# Interface mutations in a nanobody designed against a Thermodesulfobacteriota cytotoxin

Target, cytotoxin from Thermodesulfobacteriota: MDSKRTKAFKSLFNNLPDNIKESARKQYKVFLENQSHPSLRRKQVGSTRNNRFKVYEVTICMGYRATYFRDEDVYVWFWIGTHDSFDKRY

Starting nanobody, numbered sequentially rather than by an antibody scheme: QVQLVESGGGLVQAGGSLRLSCAASGSISSIDIMGWYRQAPGKQRELVAAILVSGIIIYADSVKGRFTLSRDNAKNTVYLQMNSLKPEDTAVYYCNVLSSQEYWGQGTQVTVSS

Here is the predicted structure of the unmutated complex.
Amino acid sequence: MDSKRTKAFKSLFNNLPDNIKESARKQYKVFLENQSHPSLRRKQVGSTRNNRFKVYEVTICMGYRATYFRDEDVYVWFWIGTHDSFDKRY
Amino acid sequence: QVQLVESGGGLVQAGGSLRLSCAASGSISSIDIMGWYRQAPGKQRELVAAILVSGIIIYADSVKGRFTLSRDNAKNTVYLQMNSLKPEDTAVYYCNVLSSQEYWGQGTQVTVSS
Repeated sequence: MDSKRTKAFKSLFNNLPDNIKESARKQYKVFLENQSHPSLRRKQVGSTRNNRFKVYEVTICMGYRATYFRDEDVYVWFWIGTHDSFDKRY
Repeated sequence: QVQLVESGGGLVQAGGSLRLSCAASGSISSIDIMGWYRQAPGKQRELVAAILVSGIIIYADSVKGRFTLSRDNAKNTVYLQMNSLKPEDTAVYYCNVLSSQEYWGQGTQVTVSS
């Protein structure tokens, strides 16, 4: 299993509050052990038109999600952030 | 520093079409992702469609086949062609641009009447 983070993901992650970064790291460990772990609440949220790449969302913590698409055995993480509102909480 | 100009929302009957546009302007060094999210009252914001720097275009499964995202790189603009609209597509649609920071538009209301 190979994971890659896009430039966009790295930028979004770096701007997260420290406690959210910690939660993201913990959830990534859970993901590595069991991609179907209930705490991840993983769901497919999209795909390319030809269904070649499917897009999944996992839960980081209350109000925060991360998304990836799978290219064969490579997991490409491209977004992390809040789903609760348009404006950021703080 | 970066401004997003959204247009194209409105009221339309089920089965109709709308075209949304979002132009990014200002101090933009590079754009990694452009796309659209939507939020209906009482619901969580959800992905609609996005284009990555690689050129990969992704769609929410609920809109795939009905919506088409395209980009004009010279103008830093994305277009969302929304066909075969359903009442469930009713939401505020937000342009999203990720560069060195994440930017959101003000949102444009799309209302699909039955």

All structures and outcomes described here are computed predictions, and none was measured experimentally.

## Loop contacts with the target's N-terminal helix and strands

In round 1, given D32E/I58V/Q101G, the variant was expected to surpass the starting design in binding the target. In CDR1, Asp32 had rested against target Lys7 and Ala8. Glu32 hydrogen-bonded to the backbone of both and to target Thr6, suggesting that the extra methylene brought the carboxylate within reach of the helix's beginning. In CDR2, Val58 kept the contact with target Val55 but exchanged Phe78 for Ser47. In CDR3, Gly101 grazed target Ser11, where glutamine had lacked a steady partner, and Leu98 lost contact with target Ala8. No mutation could be credited alone, and all three were carried forward in the incumbent, the best design so far.

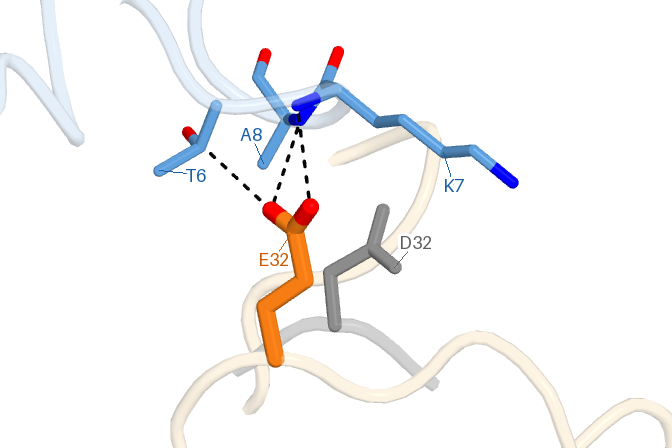
D32E beside target Thr6, Lys7 and Ala8, with the old side chain gray, the new one orange and target residues blue. The close-ups each come from a single predicted structure, whose polar contacts are dashed; the discussion ignores those that don't recur across predictions.

In round 2, with I57S/E102I, predicted binding came out far weaker than for the incumbent. Binder Ile57 had only brushed target Ser47, Thr48 and Arg49, whereas Glu102 had lain against target Trp79 and hydrogen-bonded to it. The variant could not be placed reliably on the target. An isoleucine side chain cannot form that bond, a plausible cost, although I57S may also have contributed.

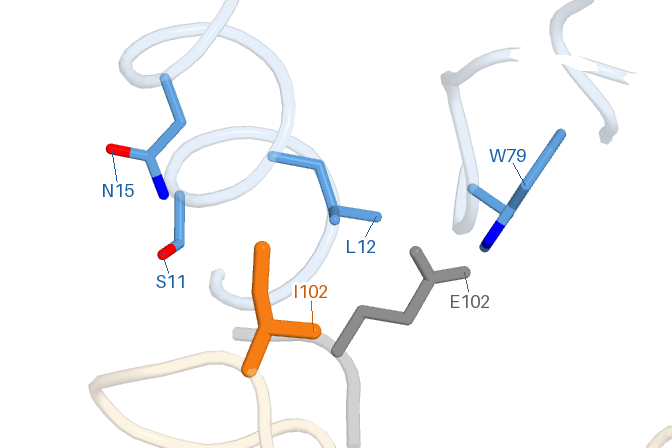
E102I with target Ser11, Leu12, Asn15 and Trp79.

In round 3, with V53I, the binder's modelled hold on the target was essentially unchanged. Neither side chain at this CDR2 position made steady contact, so the added methyl group apparently had little to act on. Binder Arg45 gained a backbone hydrogen bond to target His83 without evident benefit, and the incumbent was retained.

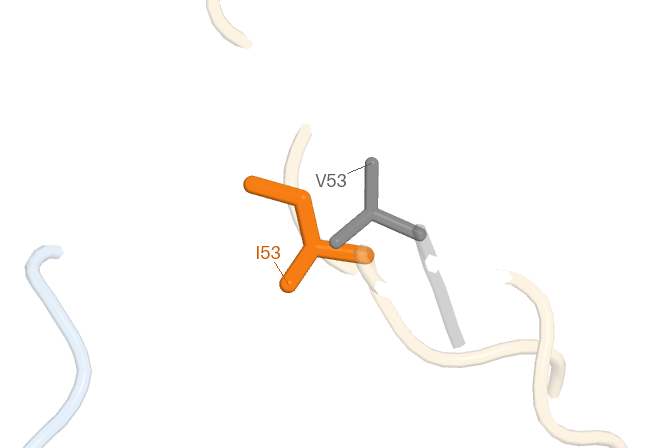
V53I, with no target residue close enough to be drawn.

In round 4, L52H/I56M/E102F was evaluated for its effect on binding, and the prediction was strongly unfavorable. In CDR2, Leu52 had leaned on target Phe69 and Ile56 on target Phe53. No dependable arrangement emerged for the variant. Histidine may have been too polar for this aromatic patch, and Phe102 could not reproduce the binder's hydrogen bond to target Trp79, but the effects were inseparable.

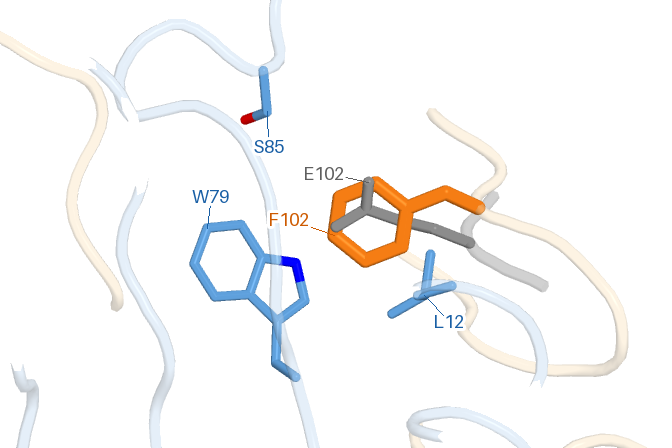
E102F with target Leu12, Trp79 and Ser85.

In round 5, S99D was predicted to leave the nanobody an about equally good binder. Ser99 in CDR3 had shared a backbone hydrogen bond with target Ala8, while Asp99 only skimmed target Lys7 and Ala8. Binder Val58 gained contact with target Thr48. Either the bond mattered little or its loss was offset, and the mutation was not kept.

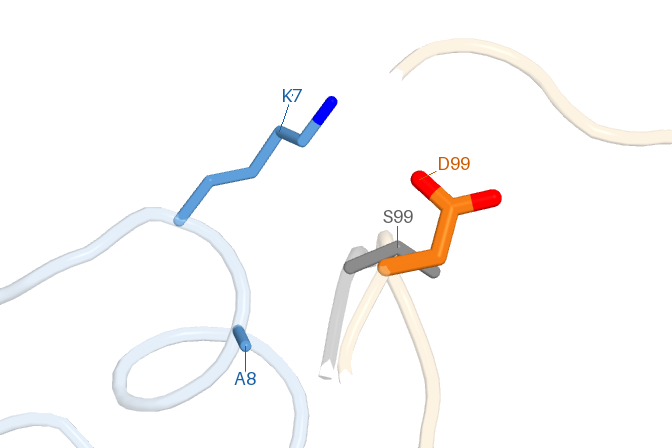
S99D beside target Lys7 and Ala8.

## CDR2 and the target segment around Ser47

In round 6, the prediction for L52N/Y59R was that binding went sharply down. Binder Tyr59 had paired its backbone with target Ser47 and both touched and hydrogen-bonded to target Arg49. The variant's position on the target was uncertain. Arg59 might have been repelled by that like-charged neighbor, while Asn52 would have offered target Phe69 a polar amide instead of a hydrophobic partner.

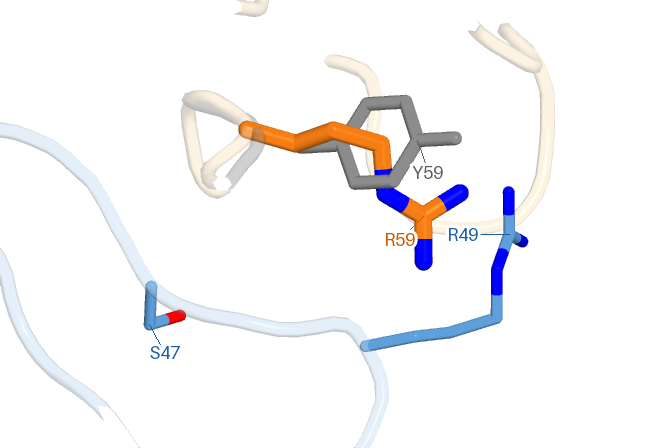
Y59R laid onto the earlier design's pose, with target Ser47 and Arg49.

In round 7, given I57N/V58Y, the variant was expected to fall far short of the incumbent in binding. Binder Val58 had fitted against target Ser47 and Val55, and no trustworthy complex was obtained after the change. A site that accommodated valine and isoleucine may have lacked room for tyrosine, although the polar replacement at binder position 57 could have shared responsibility.

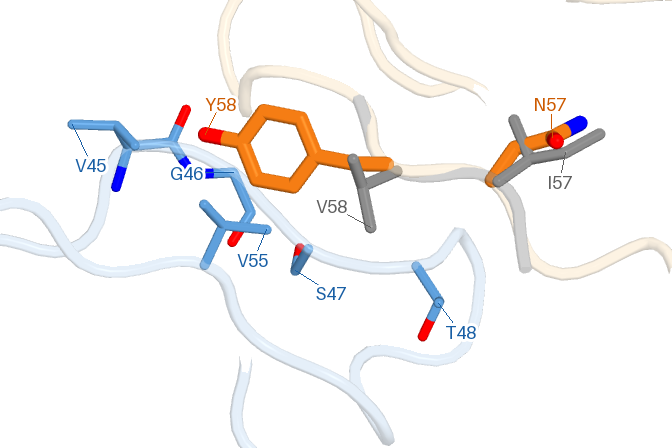
I57N/V58Y laid onto the earlier design's pose, with target Val45, Gly46, Ser47, Thr48 and Val55.

In round 8, with L52D/Y59V/S99R, computed binding came out much weaker than for the incumbent. The variant had no well-defined binding mode. Possible causes included placing the charge of binder Asp52 beside target Phe69 and removing the binder's tyrosine ring from target Arg49. The contribution of the bulky Arg99 in CDR3 remained unknown.

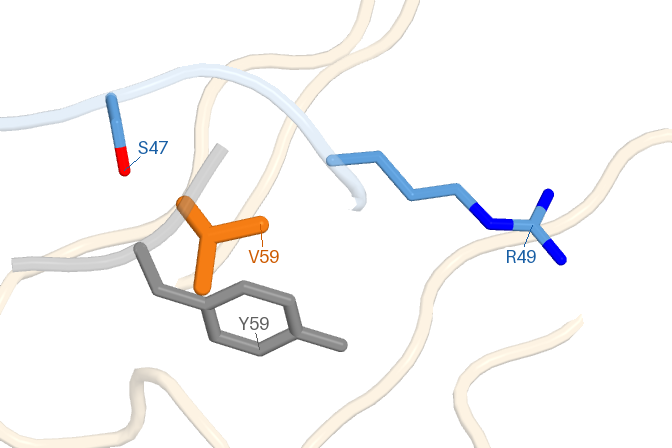
Y59V with target Ser47 and Arg49.

In round 9, with V53I/I57R, the binder's predicted hold on the target tightened. Binder Ile53 again lacked a steady partner, and Arg57 only grazed target Ser47 and Thr48, losing isoleucine's faint contact with Arg49. Binder Asp61 also lost its hydrogen bond to target Ser47. Because V53I alone had been neutral, the gain appeared to require I57R, though the contacts did not explain it. Both mutations entered the incumbent.

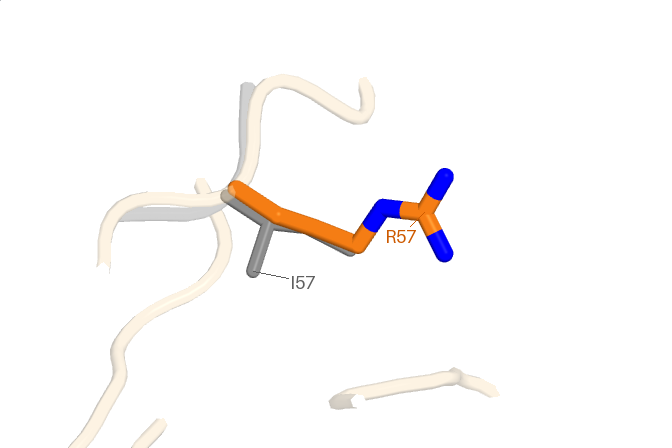
I57R, with no target residue near enough to be shown.

## The target face around Phe53, Phe69 and Phe78

In round 10, I33Y/G101H was assessed, and its predicted effect on binding was unfavorable. Tyr33 in CDR1 met target Phe78, as isoleucine had, while His101 brushed target Asn15 instead of Ala8 and Ser11. The binder gained packing against target Ala8 and Phe78, but lost the contact of Gln44 with target His83 and the backbone bond of Ser99 with target Ala8. The larger side chains may have disturbed the surrounding fit.

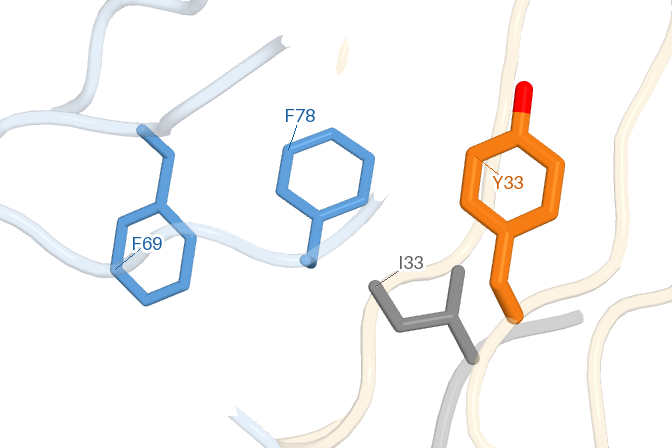
I33Y with target Phe69 and Phe78.

In round 11, I56W/S100T/G101M was predicted to leave the nanobody a far weaker binder. Binder Ile56 had contacted target Phe53, Ser100 had bonded through its backbone to target Ser11, and Gly101 had sat at the interface's edge. The variant could not be positioned with confidence. Crowding by tryptophan and reduced CDR3 flexibility were both possible explanations.

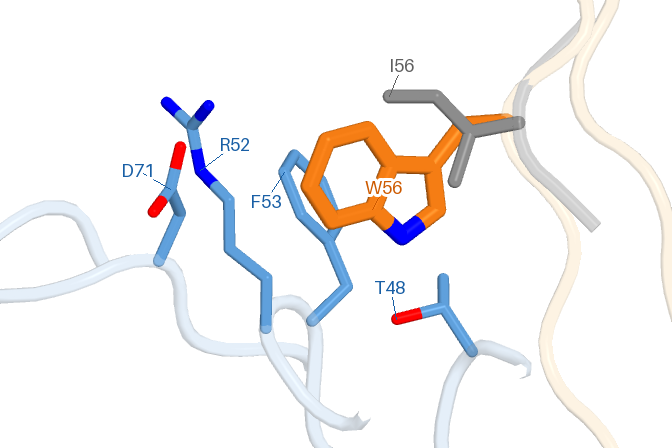
I56W laid onto the earlier design's pose, with target Thr48, Arg52, Phe53 and Asp71.

In round 12, the computed result for S54R was that binding went up. Ser54 in CDR2 had made no steady contact, whereas Arg54 formed a salt bridge with target Asp71. The long, positively charged side chain probably helped by reaching an acid beside the aromatic patch. Binder Gln39 also gained a hydrogen bond to target Asp87, and Leu52 reached target Phe78. Binder Glu32 shifted its packing from target Thr6 to Ala8, which lost its backbone bond with binder Ser99. This variant became the incumbent.

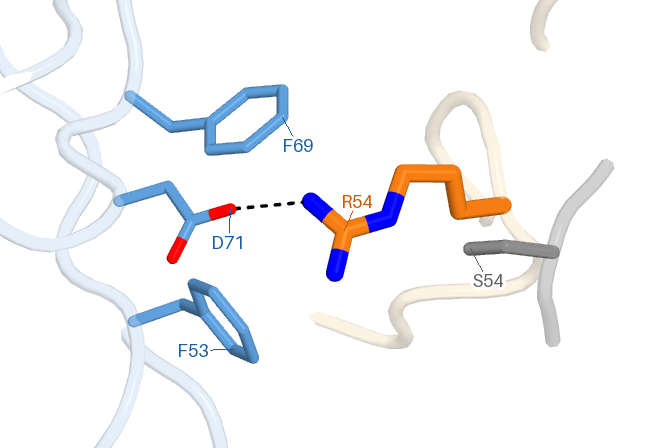
S54R with target Phe53, Phe69 and Asp71.

In round 13, given R54I/G101S, the variant was expected to bind less well than the incumbent. Binder Ile54 traded the salt bridge for contact with target Phe69. Binder Ser101 lost glycine's light touch on target Ser11 and Leu12, while Leu98 gained contact with target Ala8. The added hydrophobic contact seemingly did not replace the charge pair, though G101S might also have carried a cost.

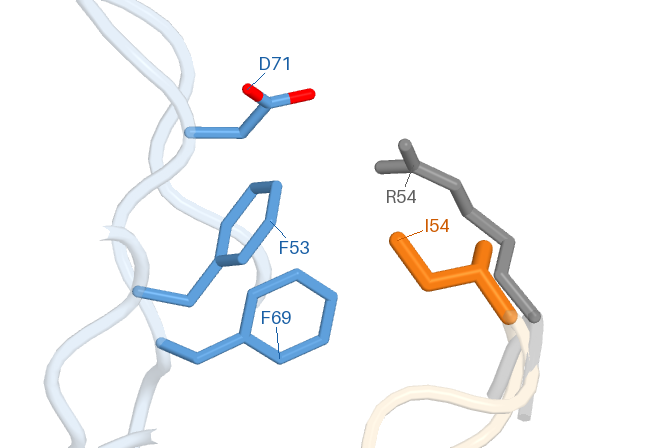
R54I with target Phe53, Phe69 and Asp71.

## CDR3 near target Trp79 and the neighboring loops

In round 14, with L98S, the binder's modelled hold on the target loosened. Leu98 in CDR3 had nestled against target Phe78 and Trp79, but serine scarcely reached target Ala8 and Trp79. Elsewhere, the binder gained contacts with target His83 and Leu12 and lost others with Asp87 and Val45. A small polar side chain probably left this hydrophobic site underfilled.

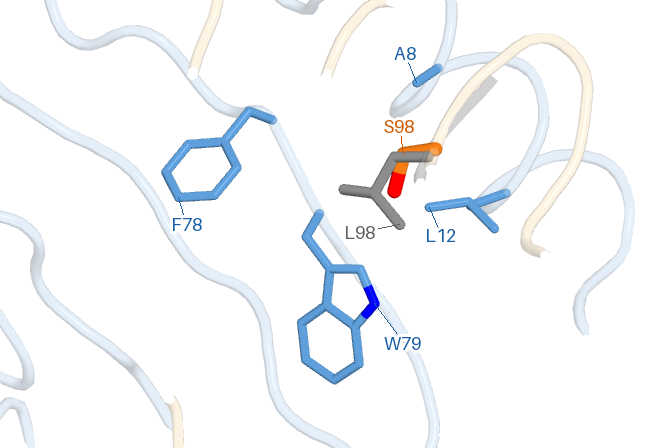
L98S with target Ala8, Leu12, Phe78 and Trp79.

In round 15, E32Q/R54F/G101N was evaluated, and the prediction for binding was unfavorable. Binder Gln32 still lay against target Lys7 and Ala8, but of glutamate's hydrogen bonds it kept only that to Ala8. Binder Phe54 gave up the salt bridge and found no steady partner. A new hydrogen bond from binder Asn101 to target Asn15 apparently did not compensate for the loss of these charged groups.

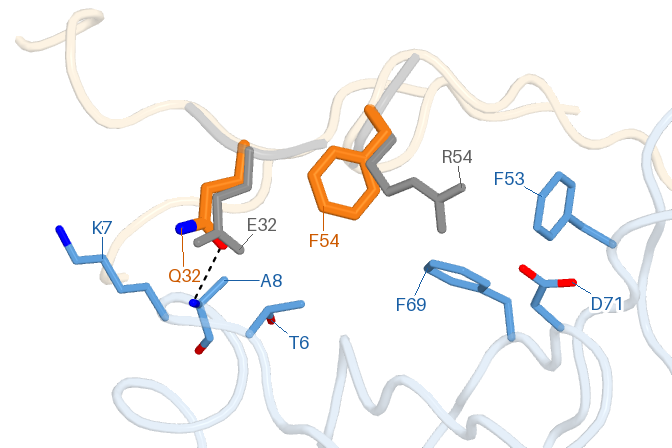
E32Q/R54F with target Thr6, Lys7, Ala8, Phe53, Phe69 and Asp71.

In round 16, L52M/I56P/Y59S left the nanobody a much weaker binder in the prediction. Binder Met52 and Pro56 touched the same target phenylalanines as their predecessors. Binder Ser59 kept the backbone bond to target Ser47 but no longer covered Arg49. The nanobody shifted on the target, costing Glu32 its bond to target Thr6 and its packing on Ala8, and Gln39 its bond to target Asp87. Proline's backbone constraint or the missing tyrosine ring might have caused the displacement.

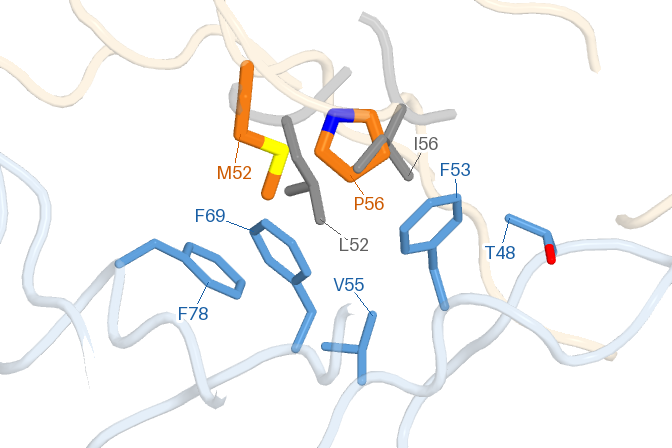
L52M/I56P with target Thr48, Phe53, Val55, Phe69 and Phe78.

In round 17, the prediction for L98F was that binding went down. Binder Phe98 retained leucine's contacts with target Phe78 and Trp79 and added Ala8, so the contacts alone did not explain the decline. Together with L98S, the result suggested a site suited to leucine's size and shape, where extra hydrophobic bulk brought no advantage.

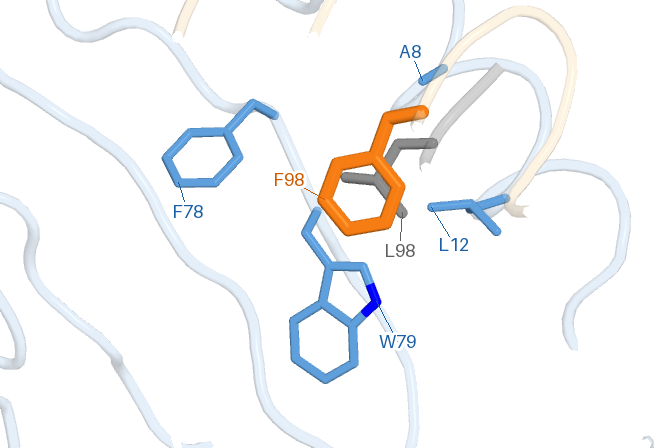
L98F with target Ala8, Leu12, Phe78 and Trp79.

## The complete interface

The best design overall was the incumbent from round 12, carrying D32E/V53I/S54R/I57R/I58V/Q101G. It was predicted to bind far better than the starting nanobody, and its interface was modelled with confidence. In this complex, binder Ile53 also touched target Thr6 and Phe69.

Final nanobody: QVQLVESGGGLVQAGGSLRLSCAASGSISSIEIMGWYRQAPGKQRELVAAILIRGIRVYADSVKGRFTLSRDNAKNTVYLQMNSLKPEDTAVYYCNVLSSGEYWGQGTQVTVSS

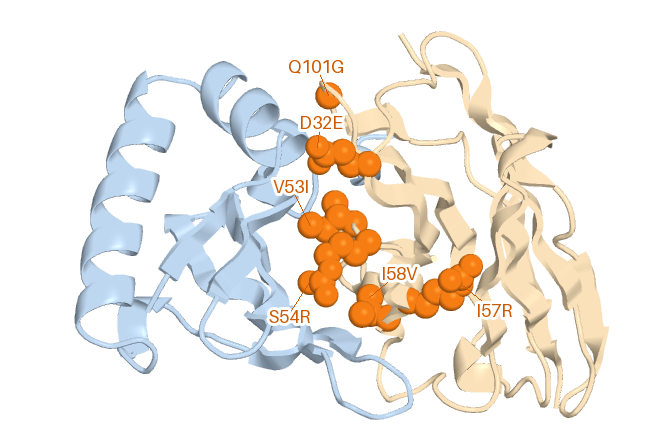
The whole final complex, with the target pale blue, the binder pale orange and side chains that differ from the start as orange spheres.

The predictions favored medium-sized aliphatic side chains over the target's aromatic face, with binder Ile33, Leu52, Ile56 and Leu98 covering target Phe53, Phe69, Phe78 and Trp79. Around that face they favored long charged side chains on the binder: Arg54 for target Asp71, Glu32 for target Thr6 to Ala8, and Glu102 for target Trp79. Near target Ser47 and Arg49, the preferred binder had a compact Val58, an aromatic Tyr59 and, for unclear reasons, Arg57.

The framework also carried part of the interface, although it was never varied. Binder Lys64, Phe67 and Thr68 engaged the target loop around Arg49, while binder Gln39, Arg45, Tyr94 and Trp104 surrounded target Phe86.

Single mutations gave the clearest support to arginine at binder position 54 and to leucine over serine or phenylalanine at 98. Less directly, because the mutations came in combination, the predictions argued against polar residues at 52, tryptophan or proline at 56, tyrosine at 33 or 58, hydrophobic residues at 102, replacing Tyr59 or Gly101, and removing the charges at 32 and 54.